User: A methionine in a loop of my target, a YCII-related domain-containing protein from Myxococcales, meets two helices of a 69-residue minibinder.

Target: MRFIVMHKVDAKMEAGGPPDRKIIDDMGALVQGSLKDGVFLNGAGLHRSSRRVRLEVDRGGAGLSAVSGPYEGRNELVSGLVMISARSLDAAVEHAKTVSSSLGGAEVEVGPVVEPWDLGLMTKPGAAPERFLLLCKSTPADEAGHGGARHAAAARALSARLGDDGAVLAAESLAPAEKGSRLASASNGKRWWVDGPFAESKELIAGFSILQLPSKAEALAWADRYAAILGDNEVDVRELNDR

Starting binder: SPYQKINRFLLSVFYSYYWVEHMGEKITKEDLEDMERTFTELAPYFTDGERELYDSVYEKILKKFEEQQ

Modelled complex:
């Protein structure tokens, strides 16, 4: 089974600083071990919200507006994820309009991916690609279980249009939120999992990990380790749609 | 899809470099051979930018392997 673990904004990263080196090292150890075990399939962080753009449906539903960050931490459920290469954030926003249109006008948030050289882990190669993440906000059709075919069609439409302007590097659709769980915490440090559907969160998505594991229980155990490294971040575990 | 395999492969290559460079782990000849084999299998699907990223990281890994010998 495939799962996505999503963590929410770290206030330090949203302020524009890198994470503590211990967090980078501990996350690196978890990911490296999980890669060797065939458990970790994909993952990335996003830069702070001041570097993001949202395609929002205009009041009255007639069109889309591009709204630059920063955001006040308002977050909706995600139903789809597309990673692309593109020449710039502006180009990635234009590509996101194709995805939004293919989904019937869904809101899409676009942000640059955090690369290893953004964290000081290596020097940027001269021709290194710029990568962007497109977060598709959930619709009633997605929460009704129709997301798999919808998001697959959107990714195909985008791929057909990209030409020399970029590539689709990954495309995923999420199962309904009622199948997922959210890590809750109290001020005393106690943590527990709450089953979906989720209440709205004011926290932005800051990163994700895609896992291959036999069960949701194992995905929650992995996500417990993930959350312990990150500290107080809100964490969601969602099933990915498979065929 | 070859694009998902490339992304996973590049992640694996980077984390192998990171672990050797920053955590003091040793890289084996078998690790290098596995990287070269996987690169050869996926090479037709690499973009020029992905190829340059792989070559840059692999060169650093190879240098560390030679230093450990």
């Amino acid at each position: 089974m495939r799962f996505i673990v999503m963590h929410k904004v770290d206030a330090k990263m949203e302020a524009g600083g890198p994470p503590d080196r211990k967090i980078i090292d501990d996350m690196g150890a978890l990911v490296q071990g999980s890669l060797k075990d065939g458990v970790f399939l994909n993952g990335a962080g996003l830069h702070r919200s001041s570097r993001r753009v949202r395609l929002e449906v205009d009041r009255g539903g007639a069109g889309l507006s591009a709204v630059s960050g920063p955001y006040e931490g308002r977050n909706e459920l995600v139903s789809g994820l597309v990673m692309i290469s593109a020449r710039s954030l502006d180009a990635a926003v234009e590509h996101a309009k194709t995805v939004s249109s293919s989904l019937g006008g869904a809101e899409v948030e676009v942000g640059p991916v955090v690369e290893p050289w953004d964290l000081g882990l290596m020097t940027k190669p001269g021709a290194a690609p710029e990568r962007f993440l497109l977060l598709c906000k959930s619709t009633p059709a997605d929460e009704a279980g129709h997301g798999g075919a919808r998001h697959a069609a959107a990714a195909r439409a985008l791929s057909a249009r990209l030409g020399d302007d970029g590539a689709v590097l990954a495309a995923e659709s999420l199962a309904p939120a009622e199948k997922g769980s959210r890590l809750a915490s109290a001020s005393n440090g106690k943590r527990w999992w709450v089953d979906g559907p989720f209440a709205e969160s004011k926290e932005l998505i800051a990163g994700f990990s895609i896992l291959q594991l036999p069960s949701k229980a194992e995905a929650l155990a992995w996500a417990d380790r993930y959350a312990a490294i990150l500290g107080d971040n809100e964490v969601d575990v969602r099933e990915l749609n498979d065929r | 899809s070859p694009y998902q395999k490339i992304n996973r492969f590049l992640l694996s290559v980077f984390y192998s470099y990171y672990w050797v460079e920053h955590m003091g782990e040793k890289i084996t000849k078998e690790d290098l051979e596995d990287m070269e084999r996987t690169f050869t299998e996926l090479a037709p699907y690499f973009t020029d930018g992905e190829r340059e990223l792989y070559d840059s990281v692999y060169e650093k890994i190879l240098k560390k392997f030679e230093e450990q010998q």

How should I read the effects of mutating the binder?

Reply: Every structure and outcome here is computed rather than measured, so real binding may differ. Each mutant is compared with the parent sequence, the best design so far.

User: What about phenylalanine 14 to leucine with tyrosine 15 to phenylalanine?

Reply: Binder Phe14 rests on target Pro116, Leu121 and that methionine, Met122, while Tyr15 lies against target Gly28, Val31 and Leu35. The mutant scores below the parent and has no reliable placement. Either the lost ring or the lost hydroxyl could be responsible.

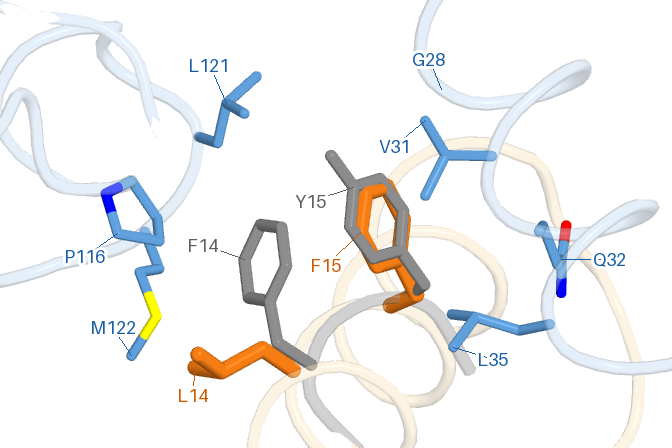
Phenylalanine 14 to leucine and tyrosine 15 to phenylalanine near target Met122 and Val31, with old side chains gray, new ones orange and target residues blue. Throughout, dashed lines are the polar contacts of just the one model drawn; the description keeps to bonds found in a majority of the models.

User: And phenylalanine 14 to leucine with leucine 53 to glutamate?

Reply: Leu53, on the binder's third helix, shares target Met122 with Phe14 and also touches Pro125. The pair is predicted to be very damaging, leaving the binder's position uncertain. A charge probably suits this greasy patch badly, though that mutation is not isolated.

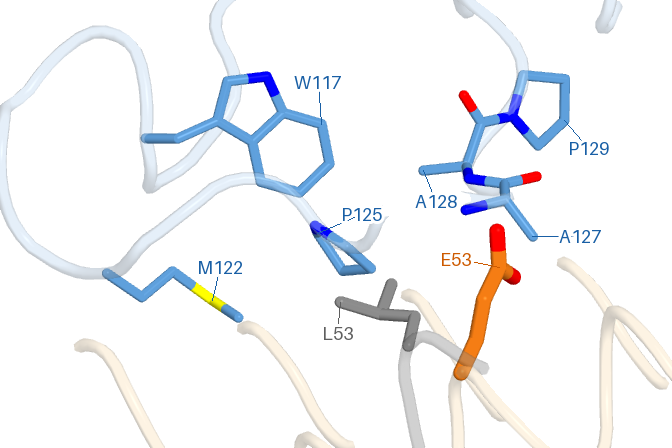
Leucine 53 to glutamate near target Met122 and Pro125.

User: Serine 16 to tyrosine?

Reply: Ser16 only grazes target Gln32. This mutant scores above the parent and replaces it. Tyrosine also just brushes Gln32, so its own contacts don't explain the gain, although binder Leu11 now reaches target Leu35.

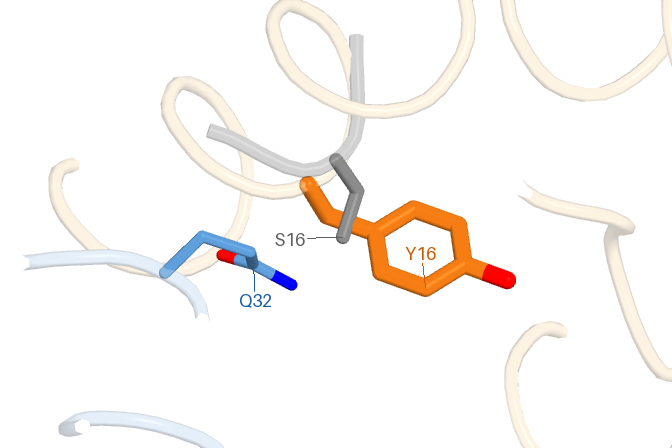
Serine 16 to tyrosine beside target Gln32.

User: Tyrosine 15 to tryptophan, plus glutamate 25 to glutamine?

Reply: Tyr15 sits against a target helix, and the binder's loop residue Glu25 forms a salt bridge with target Lys36. The result is a poorer predicted binder. Tryptophan keeps Gly28 and Val31 but loses Leu35, and neutral glutamine gives up the bridge. Either loss may matter.

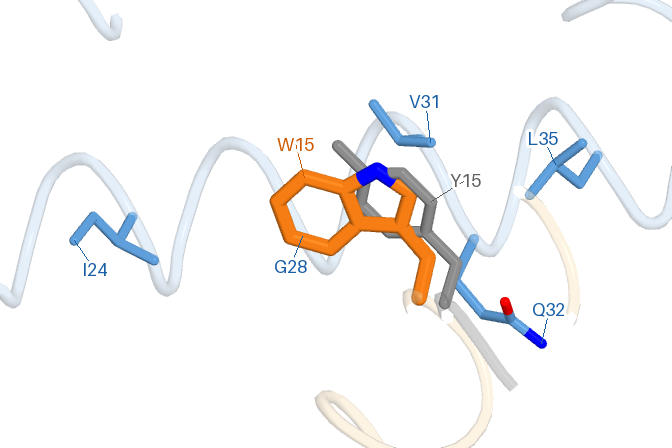
Tyrosine 15 to tryptophan near target Gly28, Val31 and Leu35.

User: Leucine 11 to isoleucine?

Reply: Leu11 nestles against target Leu35 and Phe40. The swap is predicted to be damaging. Isoleucine merely skims Phe40, Asn42 and Gly43, and the bridge to Lys36 disappears. Branching nearer the backbone probably fits this spot less well.

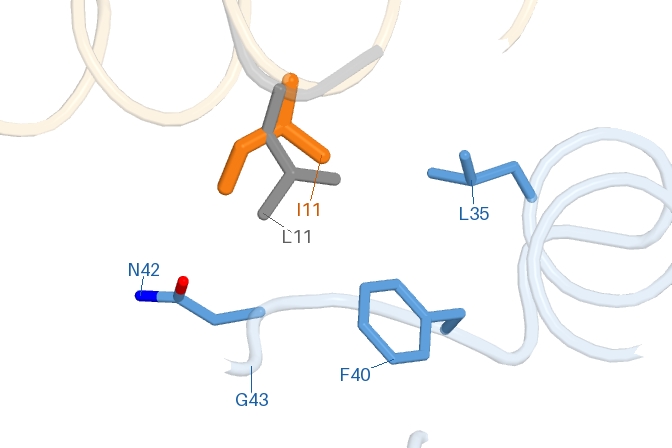
Leucine 11 to isoleucine near target Leu35 and Phe40.

User: Tyrosine 3 to tryptophan with tyrosine 18 to asparagine?

Reply: Tyr3 touches target Ala167, while Tyr18 hydrogen-bonds to target Asp25 and leans on Leu121. The mutant scores far below the parent. Tryptophan retains Ala167, but asparagine, presumably too short, loses the hydrogen bond and hardly reaches Leu121. The two effects can't be separated here.

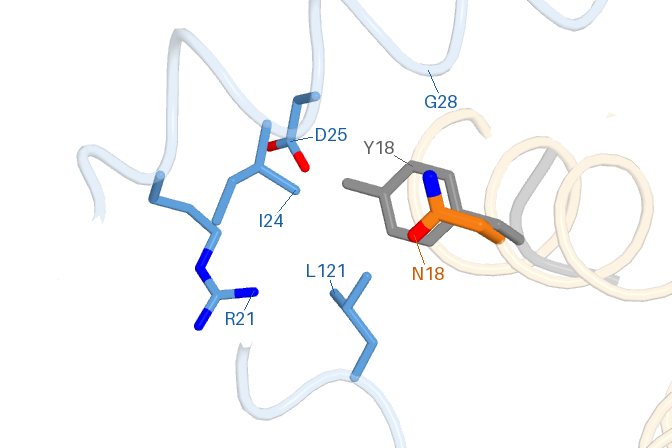
Tyrosine 18 to asparagine near target Asp25 and Leu121.

User: What does tyrosine 3 to tryptophan do alone?

Reply: It enlarges the ring resting on target Ala167, and is predicted to be very damaging. No dependable pose emerges. The bulk may be unwelcome, and this mutation could account for the previous drop by itself.

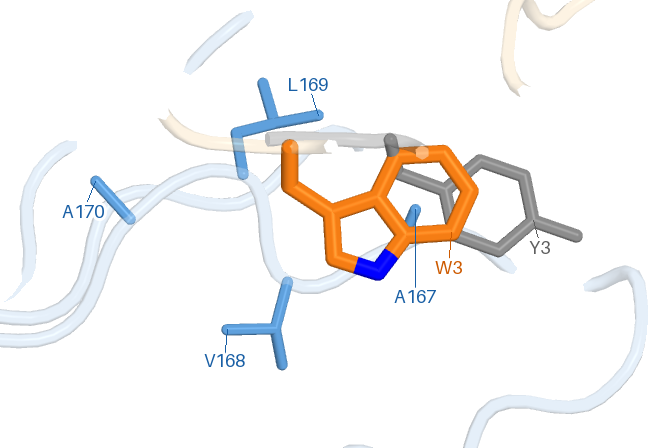
Tyrosine 3 to tryptophan beside target Ala167.

User: Glutamine 4 to asparagine?

Reply: Gln4 lies along target Leu169 and Ala170. The mutant is a much poorer predicted binder, with no settled placement. One methylene shorter, asparagine may fall short of that strand.

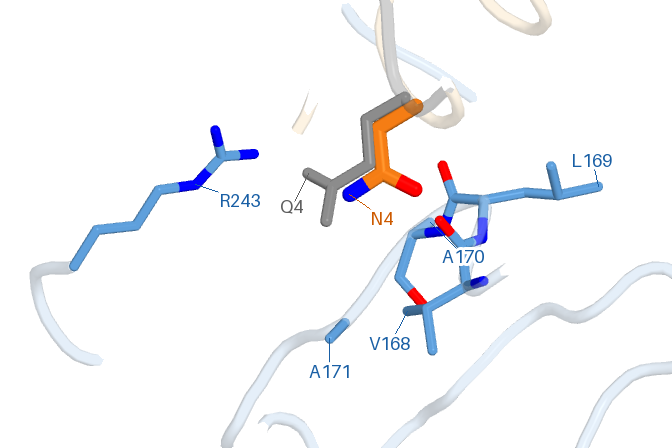
Glutamine 4 to asparagine, overlaid on the parent's pose, near target Leu169 and Ala170.

User: Tyrosine 17 to leucine with glutamate 25 to glutamine?

Reply: Tyr17 has only a glancing contact with target Leu121, and Glu25 pairs with target Lys36. Together the mutations score far below the parent, and the docking becomes uncertain. Losing the charge is a plausible cause, but leucine may contribute.

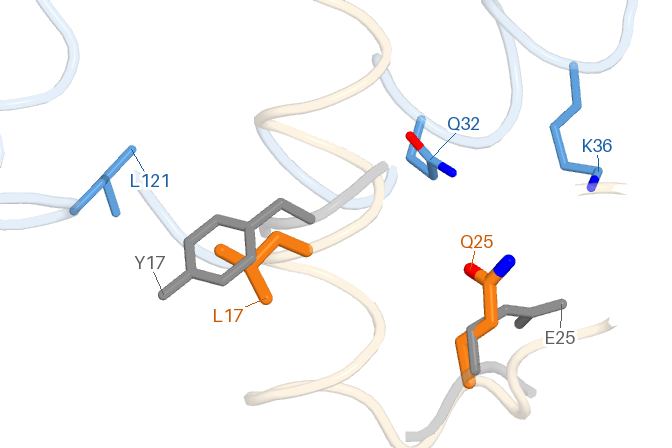
Tyrosine 17 to leucine and glutamate 25 to glutamine near target Leu121 and Lys36.

User: Glutamate 25 to arginine?

Reply: This reverses the charge facing target Lys36. It is predicted to be very damaging and yields no trustworthy pose. Repulsion between two positive side chains is a likely reason.

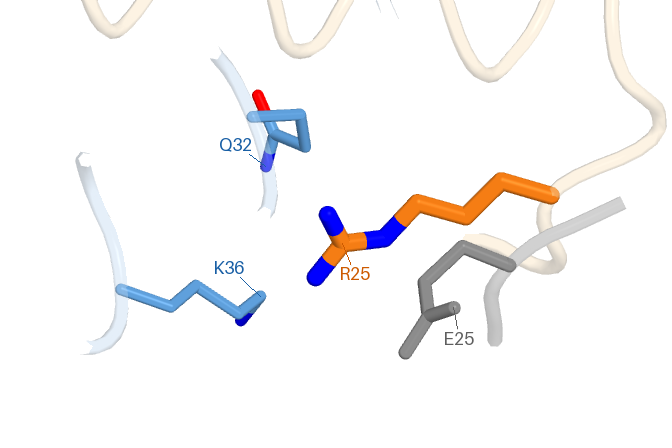
Glutamate 25 to arginine near target Gln32 and Lys36.

User: Tyrosine 15 to lysine?

Reply: The ring covers target Gly28, Val31 and Leu35. With lysine, the design scores far below the parent and cannot be placed reliably. A flexible, charged chain is probably a poor cover for that nonpolar surface.

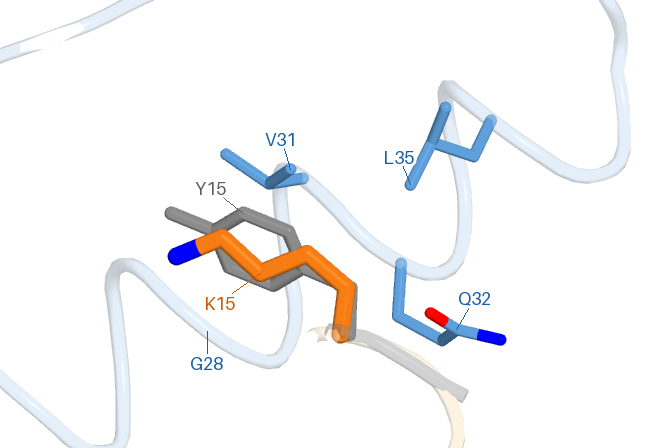
Tyrosine 15 to lysine near target Gly28, Val31 and Leu35.

User: Arginine 8 to valine?

Reply: Arg8 sits close to another positive charge, target Arg243. The mutant is a much poorer predicted binder. Valine scarcely touches target Leu41 and Asn42, while the Lys36 bridge and binder Leu11's contact with Leu35 both vanish. Valine's weak helix preference may outweigh any relief from repulsion.

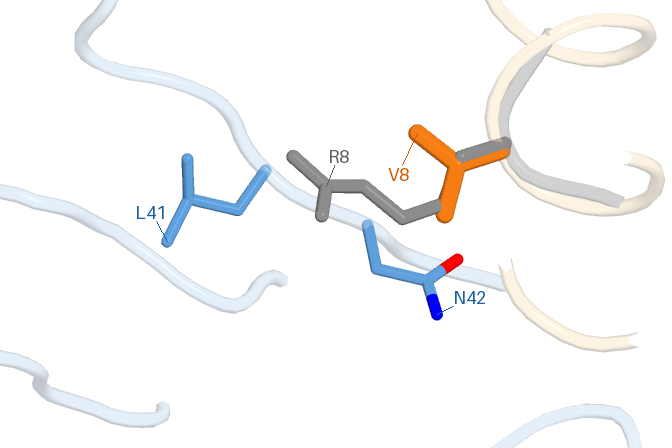
Arginine 8 to valine near target Leu41 and Asn42.

User: Tryptophan 19 to methionine?

Reply: Trp19 presses on target Ala29 and Gln32. The mutation is predicted to be highly advantageous, and this mutant becomes the parent. Methionine keeps both contacts and adds Gly28. Binder Gln4 and Tyr18 gain hydrogen bonds to target Arg243 and Arg21, respectively, and binder Ser12 meets Leu35. The slimmer, flexible side chain may let the whole helix settle better.

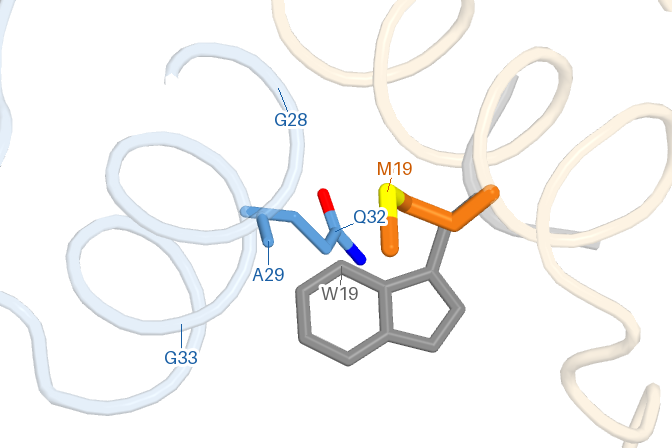
Tryptophan 19 to methionine near target Gly28, Ala29 and Gln32.

User: Tyrosine 3 to proline with glutamine 4 to glutamate?

Reply: Tyr3 touches target Ala167, and Gln4 contacts Leu169 and Ala170 while hydrogen-bonding to Arg243. This is a better predicted binder, so both mutations carry forward. The packing persists, and glutamate forms a salt bridge with Arg243. That pairing may help, as may proline's fit at the start of a helix, but neither is tested alone.

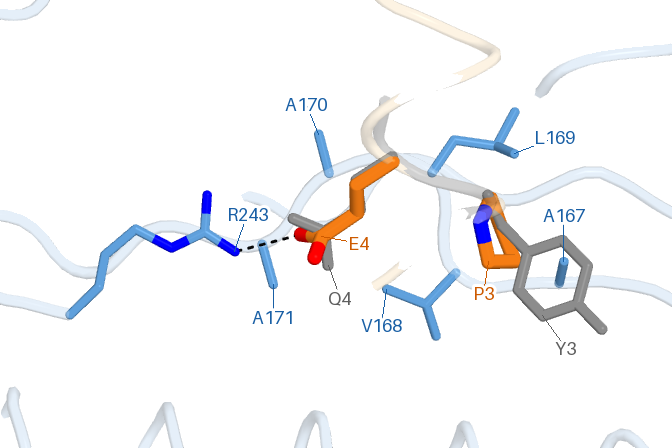
Tyrosine 3 to proline and glutamine 4 to glutamate near target Ala167, Leu169 and Arg243.

User: Tyrosine 18 to leucine?

Reply: Tyr18 now hydrogen-bonds to target Arg21 and Asp25 and rests against Ile24 and Leu121. Leucine scores below the parent. Only the Leu121 contact survives, suggesting that the position needs tyrosine's reach and hydroxyl.

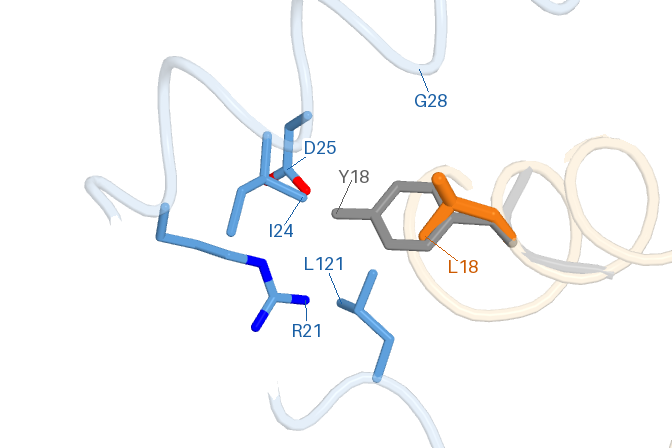
Tyrosine 18 to leucine near target Arg21, Ile24, Asp25 and Leu121.

User: Which design comes out best overall?

Reply: The one carrying tyrosine 3 to proline, glutamine 4 to glutamate, serine 16 to tyrosine and tryptophan 19 to methionine. It scores far above the start, with a confidently modelled interface.

Final binder: SPPEKINRFLLSVFYYYYMVEHMGEKITKEDLEDMERTFTELAPYFTDGERELYDSVYEKILKKFEEQQ

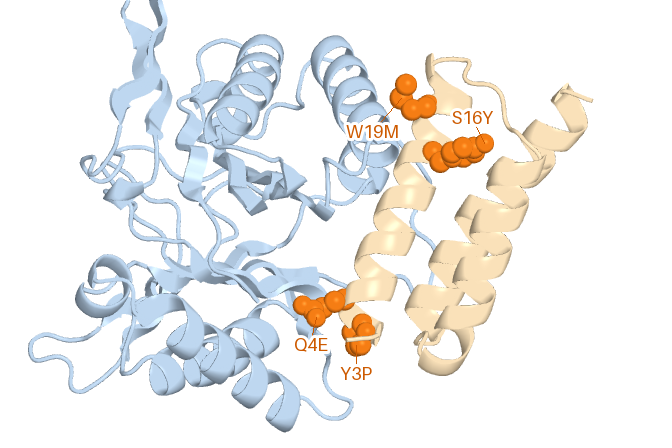
The final complex, with the target pale blue, the binder pale orange and side chains that differ from the start as orange spheres.

User: So what does this target want from a binder?

Reply: The predictions favor a nonpolar center, with binder Phe14, Leu53 and Val57 around target Met122, Leu11 against Leu35 and Phe40, and Tyr15 over Gly28 and Val31. Along that same target helix, flexible Met19 is preferred to tryptophan, and binder Tyr18 supplies hydrogen bonds to Arg21 and Asp25.

At the edges, they favor binder Pro3 and Glu4 as a pair, with the acid facing target Arg243. They also favor keeping binder Arg8, Tyr16 and Glu25, although their contacts explain less.

In the binder, they argue against tryptophan at 3, shorter side chains at 4 or 18, valine at 8, isoleucine at 11, positive charge at 15 or 25 and, less certainly, an acid at 53.